Q: The target is the alpha-type protein kinase domain of human TRPM6 (transient receptor potential cation channel subfamily M member 6).

Target sequence: NLDKSMSSWSQRGRAAMIQVLSREEMDGGLRKAMRVVSTWSEDDILKPGQVFIVKSFLPEVVRTWHKIFQESTVLHLCLREIQQQRAAQKLIYTFNQVKPQTIPYTPRFLEVFLIYCHSANQWLTIEKYMTGEFRKYNNNNGDEITPTNTLEELMLAFSHWTYEYTRGELLVLDLQGVGENLTDPSVIKPEVKQSRGMVFGPANLGEDAIRNFIAKHHCNSCCRKLKLPDL

Starting minibinder: MEEDDKDSELLLIESADLLGKIKKLPKEEFKKAHSRFTKRLKEVAKKHGPDRFEEIKKIFDEFVEEIRNR

Co-folded model of the target and the binder:
Amino acid sequence: NLDKSMSSWSQRGRAAMIQVLSREEMDGGLRKAMRVVSTWSEDDILKPGQVFIVKSFLPEVVRTWHKIFQESTVLHLCLREIQQQRAAQKLIYTFNQVKPQTIPYTPRFLEVFLIYCHSANQWLTIEKYMTGEFRKYNNNNGDEITPTNTLEELMLAFSHWTYEYTRGELLVLDLQGVGENLTDPSVIKPEVKQSRGMVFGPANLGEDAIRNFIAKHHCNSCCRKLKLPDL
Amino acid sequence: MEEDDKDSELLLIESADLLGKIKKLPKEEFKKAHSRFTKRLKEVAKKHGPDRFEEIKKIFDEFVEEIRNR
Repeated sequence: NLDKSMSSWSQRGRAAMIQVLSREEMDGGLRKAMRVVSTWSEDDILKPGQVFIVKSFLPEVVRTWHKIFQESTVLHLCLREIQQQRAAQKLIYTFNQVKPQTIPYTPRFLEVFLIYCHSANQWLTIEKYMTGEFRKYNNNNGDEITPTNTLEELMLAFSHWTYEYTRGELLVLDLQGVGENLTDPSVIKPEVKQSRGMVFGPANLGEDAIRNFIAKHHCNSCCRKLKLPDL
Repeated sequence: MEEDDKDSELLLIESADLLGKIKKLPKEEFKKAHSRFTKRLKEVAKKHGPDRFEEIKKIFDEFVEEIRNR
């Protein structure tokens, strides 16, 4: 269970020292992404010299949420992001086991970890920094690239596959990353069965995303190799 | 009590998703998402008294406009 794993790590938290290299806004100005380098960590959980991305909500956003909600809001949102990316990783792991052996790619989602910054008194997430050309294959408004190679076809087919494999209970969109390494997905659920213990986002917003995907997705050669039905 | 905690957690997540879409969604799609959130907020806030909904809605909508104007 993702929640139990994260709780265990948080309760025993290992120390790390990181240095911020650069900052940029993300999510329409709600968060900032910081490129950081590890200088030291307990048990080398963050290898020295390795570069990571740390994501943090802006203080004014946190203050507004605290006016509305009485509890630690940032921790819940960080855990939701981690759970979402882990759910996507579980799906792509299964996908890699069932896809045709003739496809030479094994895409994966980066691991995302919870981290606490004592000087800022704030929860954040941390993941590996990826060097290379960042690509986005689709978004959560139903738009997708027109694929020009096998990897692009595979990425788009993965989204379609998640919808069929879960019998419409999940759809993974916002496929993006560098090469075979993906990050920041959206795992979309319909309104039904929000009480199943994992909460990725509101079902009402998810129905629009699913409808748009069904309307705009173009099946490709990889979809046909996977024997996915037309949408 | 646990129902209240779960409802509040869902509202928190919904609020984060909605705020992140202010500059990403077409205006009509954002209006729909905002209306759904407001309806959900009203349902949850009723459990905490007659003025709680209006108080929260004011705070949230002012923040939506602040982000929109950045």

A: All structures and binding outcomes here come from predictions of the interface, not from measurements.

Q: The first design edits the binder with Asp5Lys/Ser8Phe/Arg52Leu. Asp5 has no lasting contact, Ser8 grazes target Phe69, and Arg52 hydrogen-bonds to the backbone of target Ile68. What happens?

A: The modelled interaction gets much weaker, so the start remains the running best. Leu52 loses the backbone bond, and new hydrogen bonds to target Gln194 and His76 do not compensate. Losing the arginine may be responsible, though three edits come together.

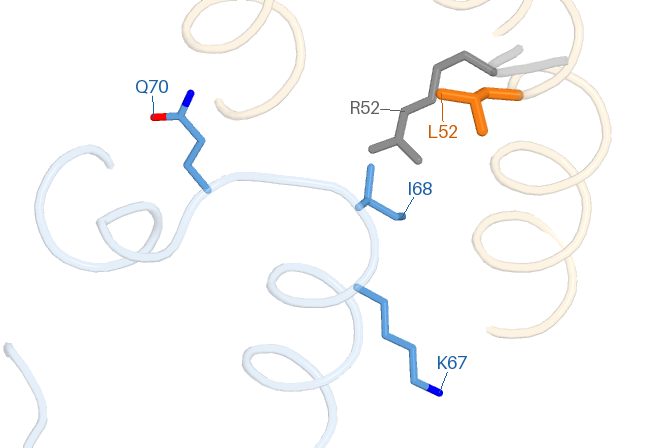
Arg52Leu near target Lys67, Ile68 and Gln70, with the old side chain gray, the new one orange and target residues blue. These views use one predicted model apiece and draw its polar contacts as dashes; the text counts only contacts that most of the models share.

Q: What about Arg52Glu alone, replacing that same partner of target Ile68?

A: It is computed to be very unfavorable, and the binder has no reliable placement. Neither glutamate nor leucine can donate arginine's side-chain hydrogen bond, which could explain both results.

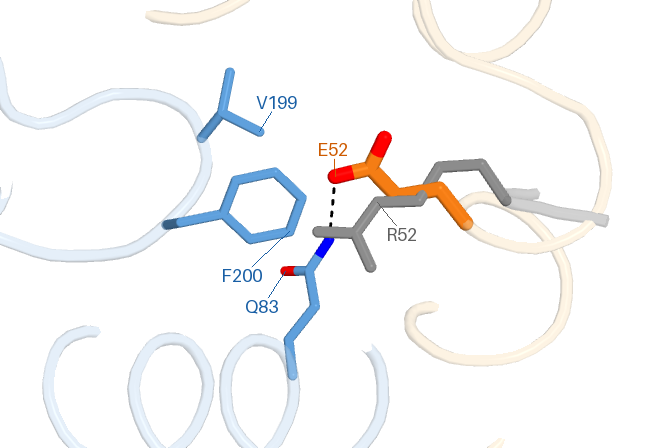
Arg52Glu, binders superimposed, with target Gln83, Val199 and Phe200.

Q: Binder Ala33, in helix 2, just brushes target Leu205. How does Ala33Leu do?

A: It is less likely to bind, by the model. The binder sits differently, and Leu33 finds no consistent partner. Perhaps the larger side chain does not fit the original arrangement.

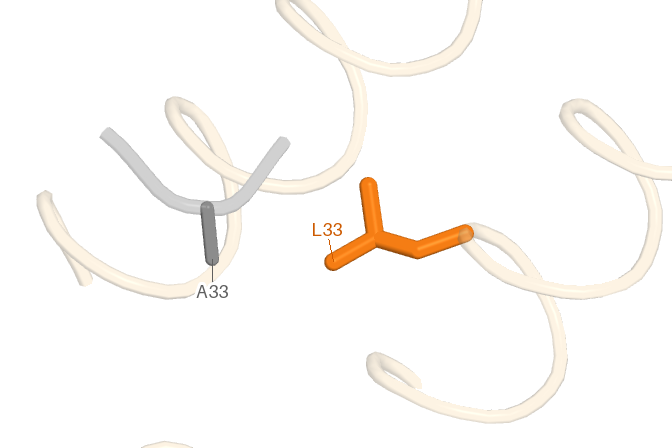
Ala33Leu, binders superimposed, with no target residue close enough to draw.

Q: And Leu11Gly, where the helix 1 leucine rests against target Phe69?

A: This is predicted to destabilize the complex greatly, leaving no dependable pose. Glycine removes a hydrophobic contact and tends to loosen helices, and either effect could matter.

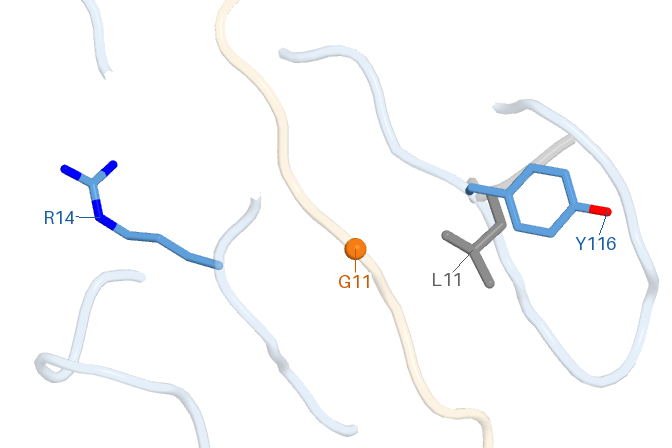
Leu11Gly, binders superimposed, with target Arg14 and Tyr116.

Q: Next is Leu19Phe/Ile59Gln/Ile67Phe. On the target, Leu30 and Trp65 meet binder Leu19, Lys67 and Ile68 meet binder Ile59, and Gly28 and Leu30 lightly touch binder Ile67.

A: The set is predicted to be neutral and is not kept. Phe19 adds target Thr64, Gln59 retains its neighbors, and Phe67 lies against target Leu30 and Leu58, while binder Glu9 leaves target His76. Added packing does not necessarily bring a predicted gain.

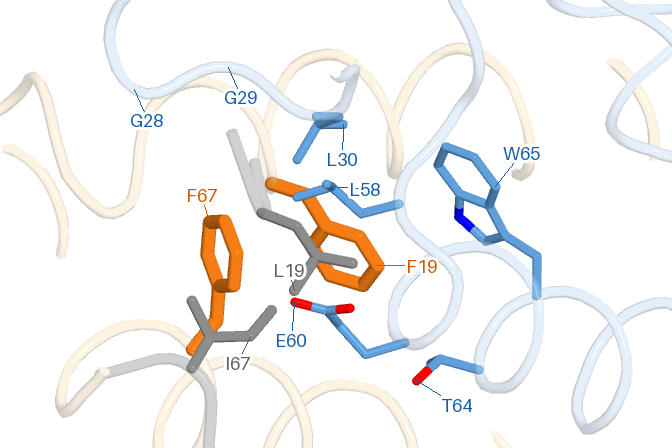
Leu19Phe and Ile67Phe with target Leu30, Leu58, Thr64 and Trp65.

Q: What of Lys6Asn/Lys21Phe/Arg36His? Lys6 skims target Gln194, Lys21 skims target Asn140 and Leu205, and Arg36 forms a salt bridge with target Asp208.

A: By the model, binding becomes far less likely, and no pose is trustworthy. Mostly uncharged histidine would be a poor substitute in the salt bridge, but its effect cannot be separated from the others.

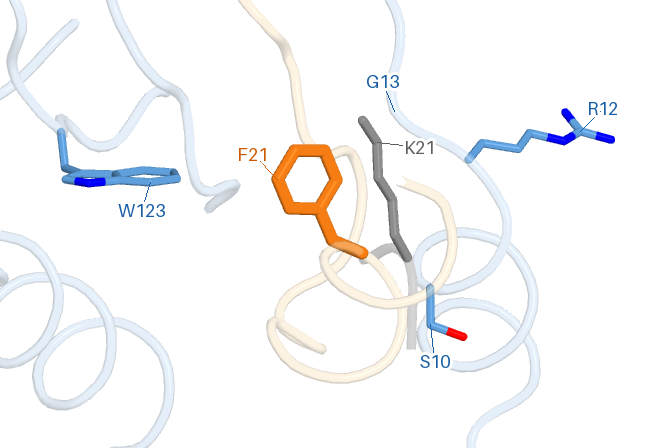
Lys21Phe, binders superimposed, with target Ser10, Arg12, Gly13 and Trp123.

Q: In helix 3, binder Ile56 leans on target Ile68. What does Ile56Tyr do?

A: It is predicted to be beneficial and becomes the running best. Tyr56 touches the same isoleucine. Its broad ring may cover that hydrophobic side chain better, though the contacts alone do not explain the gain.

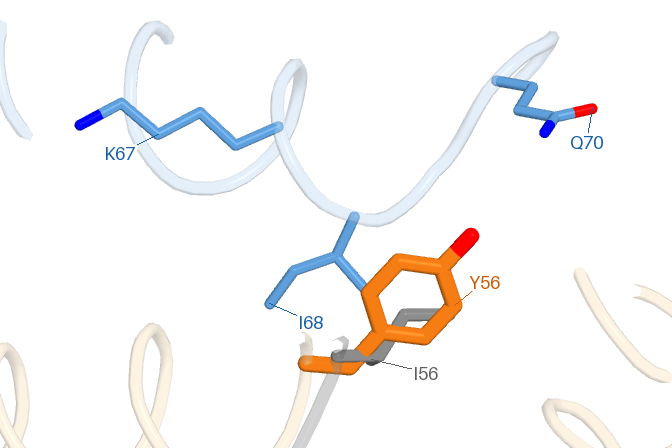
Ile56Tyr with target Lys67, Ile68 and Gln70.

Q: With Tyr56 in place, how about Glu29Asn? The helix 2 glutamate only grazes target Asn141.

A: The modelled interaction gets weaker, so Glu29 stays. Asn29 makes the same faint contact, but binder Glu14 and Asp17 leave target Pro202, and binder Lys6 approaches the like-charged target Arg196. The cost may therefore be indirect.

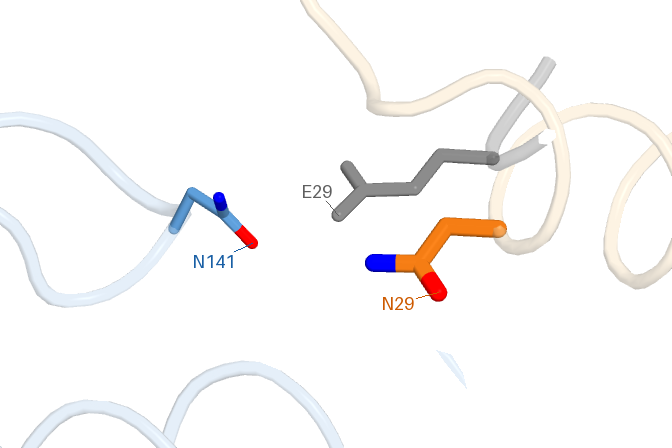
Glu29Asn with target Asn141.

Q: Now Ala16His/Gly20Asn/Phe63Val. Ala16 sits against target Trp65 and Leu77, Gly20 brushes target Asp27 and Leu30, and Phe63 covers target Glu60, Val61 and Thr64.

A: Together they are predicted to stabilize the complex, and all three carry forward. His16 adds target Leu30 and Phe57 and hydrogen-bonds to target Arg80. Asn20 rests on target Leu30, and Val63 keeps the same partners. The pose shifts, with binder Lys21 bonding to the backbone of target Asn140. Histidine plausibly fills space that alanine leaves empty, but this design cannot assign the credit.

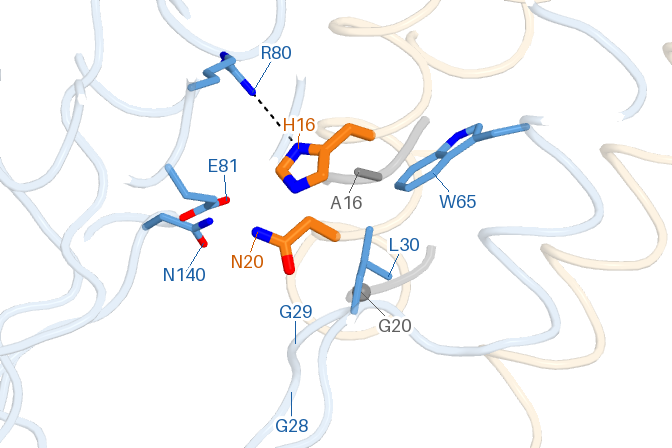
Ala16His and Gly20Asn with target Leu30, Trp65, Arg80 and Asn140.

Q: How does Leu11Phe/Lys24Gln/Leu25Val fare? Leu11 contacts target Phe69, Lys24 lies near the like-charged target Lys136, and Leu25 skims target Asn141 and Leu205.

A: It is computed to be highly unfavorable, with no convincing placement. Any relief of charge repulsion seems outweighed. Position 11 may need leucine's shape, given the glycine result, although the other edits could contribute.

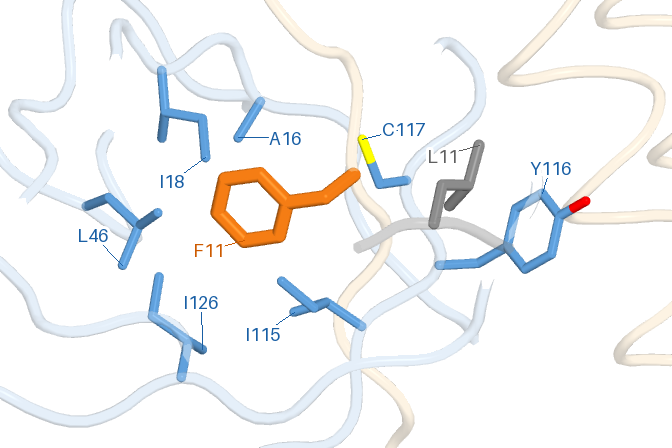
Leu11Phe, binders superimposed, with target Ile18, Leu46, Tyr116 and Ile126.

Q: And His16Trp/Leu19Phe/Tyr56Val? His16 sits among target Leu30, Phe57, Trp65, Leu77 and Arg80, Leu19 touches target Leu30, and Tyr56 touches target Ile68.

A: The combination is predicted to be strongly deleterious, and the pose becomes uncertain. Tryptophan may be too large for that pocket, while valine gives up the helpful tyrosine.

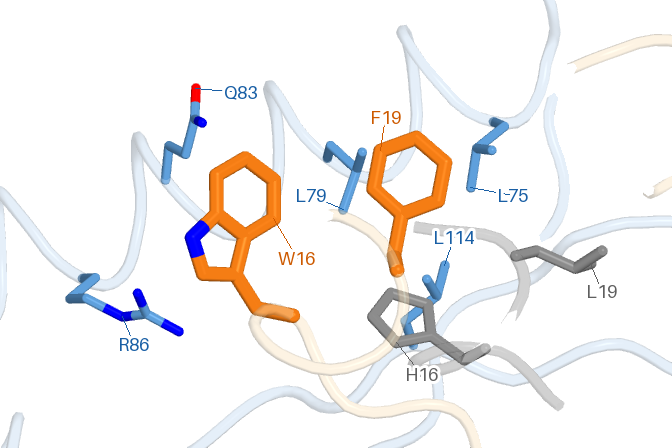
His16Trp and Leu19Phe, binders superimposed, with target Leu75, Leu79, Gln83 and Arg86.

Q: Binder Ile13, in helix 1, lies against target Arg80. What follows from Ile13Phe?

A: The modelled interaction gets slightly stronger, making this the running best. Phe13 keeps Arg80 and also reaches target His76 and Leu77, probably because a flat ring spans more of that helix. Binder Asn20 gains a hydrogen bond to target Asn140, while binder Glu9 loses one to His76.

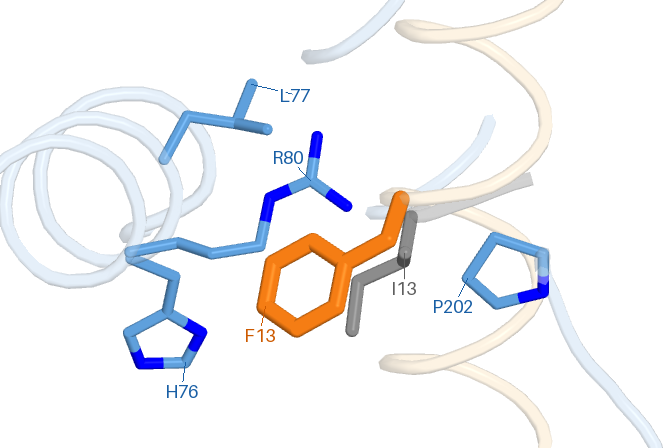
Ile13Phe with target His76, Leu77, Arg80 and Pro202.

Q: What about Asp5Ser, at a position with no lasting target contact?

A: It is computed to be slightly favorable and is kept. Ser5 has no steady partner either, so the contacts do not explain the small gain.

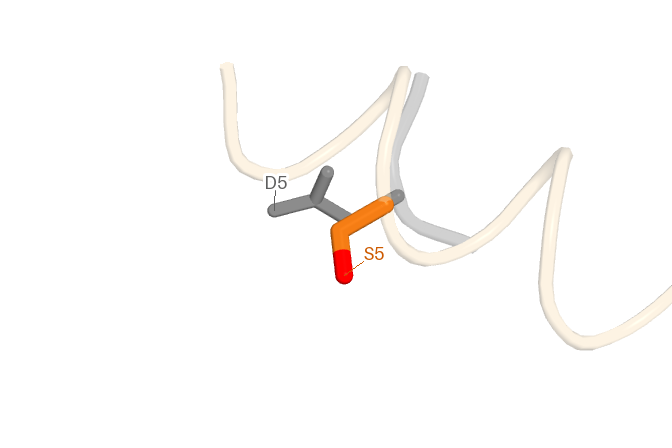
Asp5Ser, with no target residue close enough to draw.

Q: Next comes Glu14Gln/His16Asp/Asp17Gln. Glu14 touches target Gly201, His16 fills its pocket and bonds to target Arg80, and Asp17 forms a salt bridge with that arginine.

A: This design is far less likely to bind, by the model, and lacks a reliable pose. Aspartate at 16 would put a charge among hydrophobic side chains, and Gln17 cannot keep the salt bridge. Either could be costly.

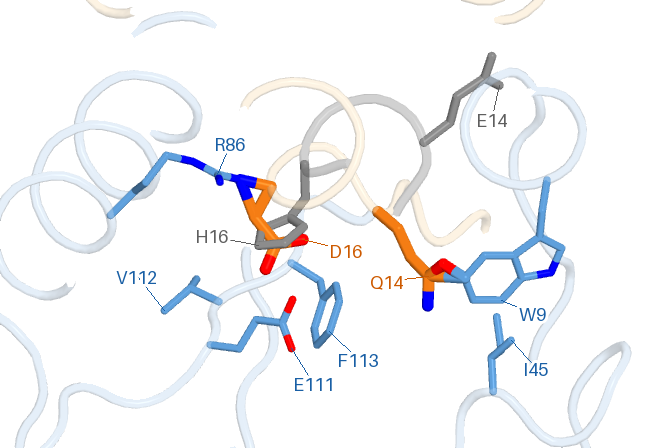
His16Asp and Glu14Gln, binders superimposed, with target Trp9, Arg86, Glu111 and Phe113.

Q: How about Ser8Met/Glu29Tyr/Arg70Lys? Ser8 grazes target Phe69, and Glu29 grazes target Asn141 and Asn212. Arg70, at the binder's end, rests on target Leu58 and pairs with target Glu60.

A: The modelled interaction gets much weaker. Met8 settles against Phe69, Tyr29 has no stable partner, and Lys70 keeps the salt bridge but loses Leu58. The pose shifts, breaking hydrogen bonds from binder His16 to target Arg80 and binder Asn20 to target Asn140, which may outweigh the new packing.

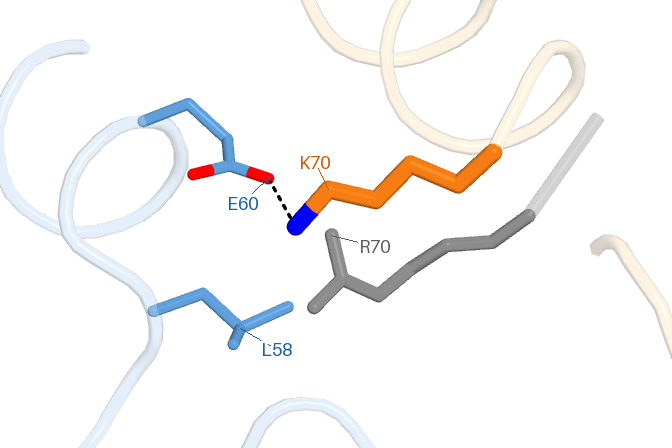
Arg70Lys with target Leu58 and Glu60.

Q: And Phe13Gln/Lys21His/Ile59Ser? Phe13 covers target His76, Leu77, Arg80 and Pro202, Lys21 bonds to target Asn140's backbone, and Ile59 meets target Thr64, Lys67 and Ile68.

A: They are predicted to destabilize the complex slightly and are dropped. Gln13 stays against Arg80 and hydrogen-bonds to His76, Ser59 bonds to Thr64, and His21 makes only faint contacts. The new polar bonds may partly offset the lost packing and hydrogen bonds.

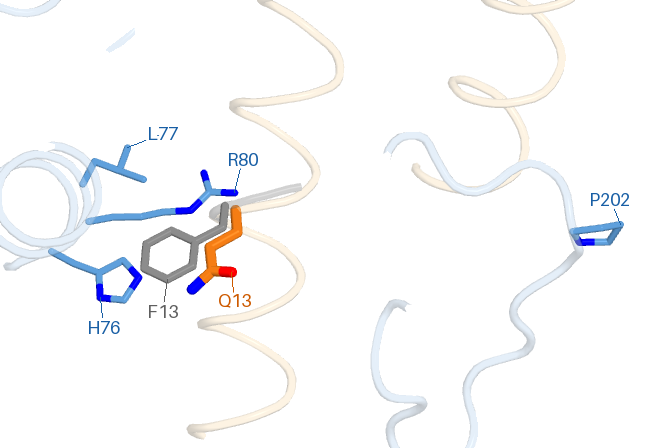
Phe13Gln with target His76, Leu77, Arg80 and Pro202.

Q: His16Ala restores the starting residue where histidine touches target Leu30, Phe57, Trp65, Leu77 and Arg80. What is the result?

A: The reversal is computed to be unfavorable, so histidine stays. Ala16 reaches only Trp65. This isolates a contribution from His16, probably through filling the pocket and bonding to Arg80.

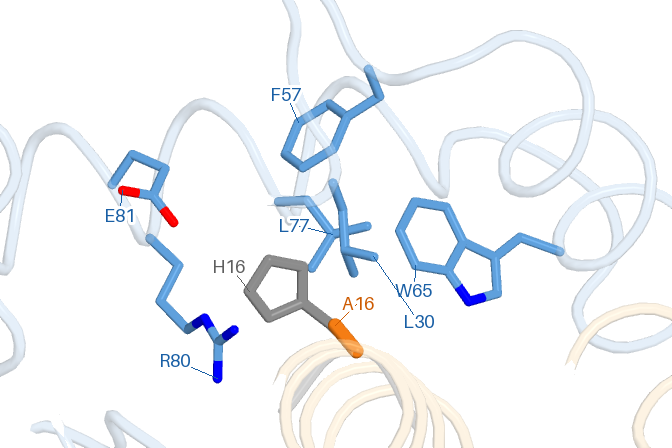
His16Ala with target Leu30, Phe57, Trp65, Leu77 and Arg80.

Q: What does Lys24Thr do? The lysine hydrogen-bonds to target Asn140 and sits near target Lys136.

A: It is predicted to be neutral, and the running best stands. Thr24 keeps the bond, touches target Asn139 and removes the like-charge pairing. Losses elsewhere, including binder Ile59's contact with target Ile68, may cancel any benefit.

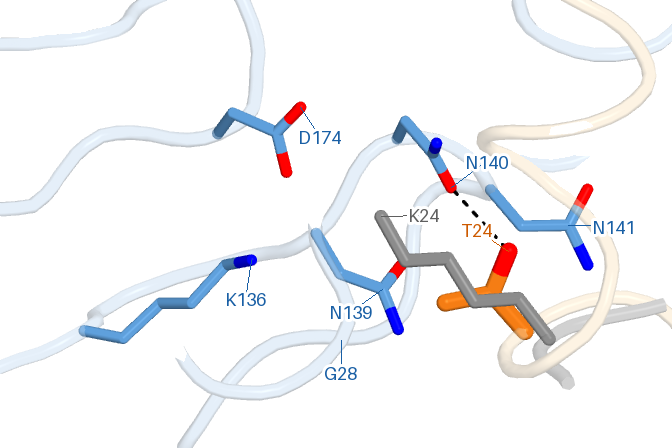
Lys24Thr with target Lys136, Asn139 and Asn140.

Q: And Phe13Lys, replacing the ring that lies over target His76, Leu77, Arg80 and Pro202?

A: It is predicted to be severely deleterious, with no dependable placement. Isoleucine, phenylalanine and glutamine are all accommodated here, so the likely problem is a positive charge beside Arg80.

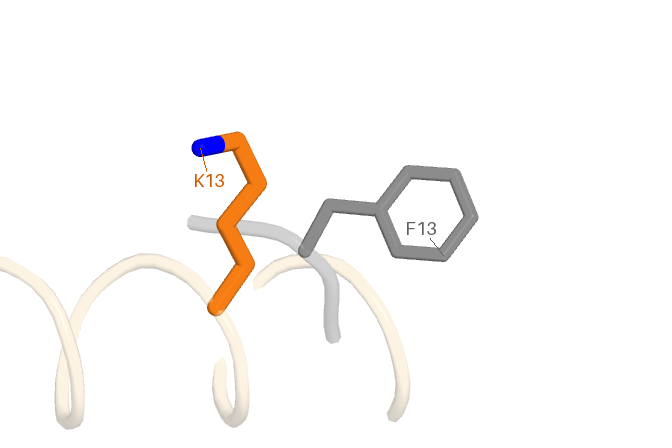
Phe13Lys, binders superimposed, with no target residue close enough to draw.

Q: Which design is best overall?

A: The one carrying Asp5Ser/Ile13Phe/Ala16His/Gly20Asn/Ile56Tyr/Phe63Val. By the model, it is far more likely to bind than the start, and its interface is predicted with confidence.

Final sequence: MEEDSKDSELLLFESHDLLNKIKKLPKEEFKKAHSRFTKRLKEVAKKHGPDRFEEYKKIFDEVVEEIRNR

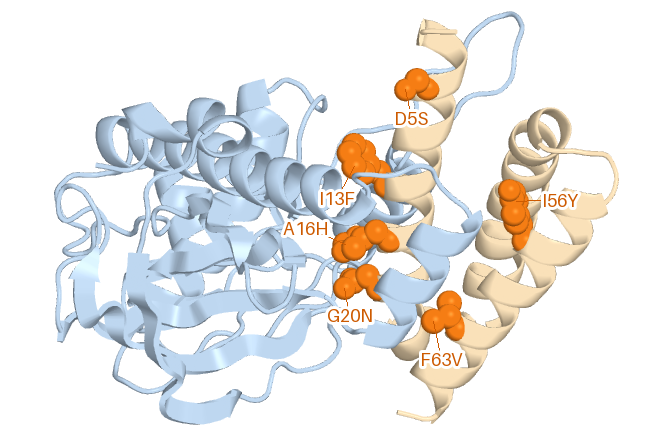
The whole final complex, with the target pale blue, the binder pale orange and side chains that differ from the start as orange spheres.

Q: What does this target want from a binder?

A: The predictions favor a first helix that lays hydrophobic side chains, including binder Leu11 and Leu12, against the patch formed by target Trp65, Phe69 and Leu77. Around target Arg80, they favor an uncharged residue at binder position 13, with phenylalanine slightly ahead, and histidine at 16, which combines packing with a hydrogen bond. Binder Asp17 supplies the opposite charge, and the polar Asn20, Lys21 and Lys24 bond to target Asn140.

In binder helix 3, the predictions favor tyrosine at 56 against target Ile68 and keeping arginine at 52, while Ile59 and Val63 pack along the same target helix. Binder Arg36 and Arg70 pair with target Asp208 and Glu60, though neither is tested alone.

Single edits argue against glycine at binder position 11, lysine at 13, alanine at 16, asparagine at 29, leucine at 33 and glutamate at 52. Tryptophan and aspartate at 16 also look worth avoiding, although those predictions come only from combined edits.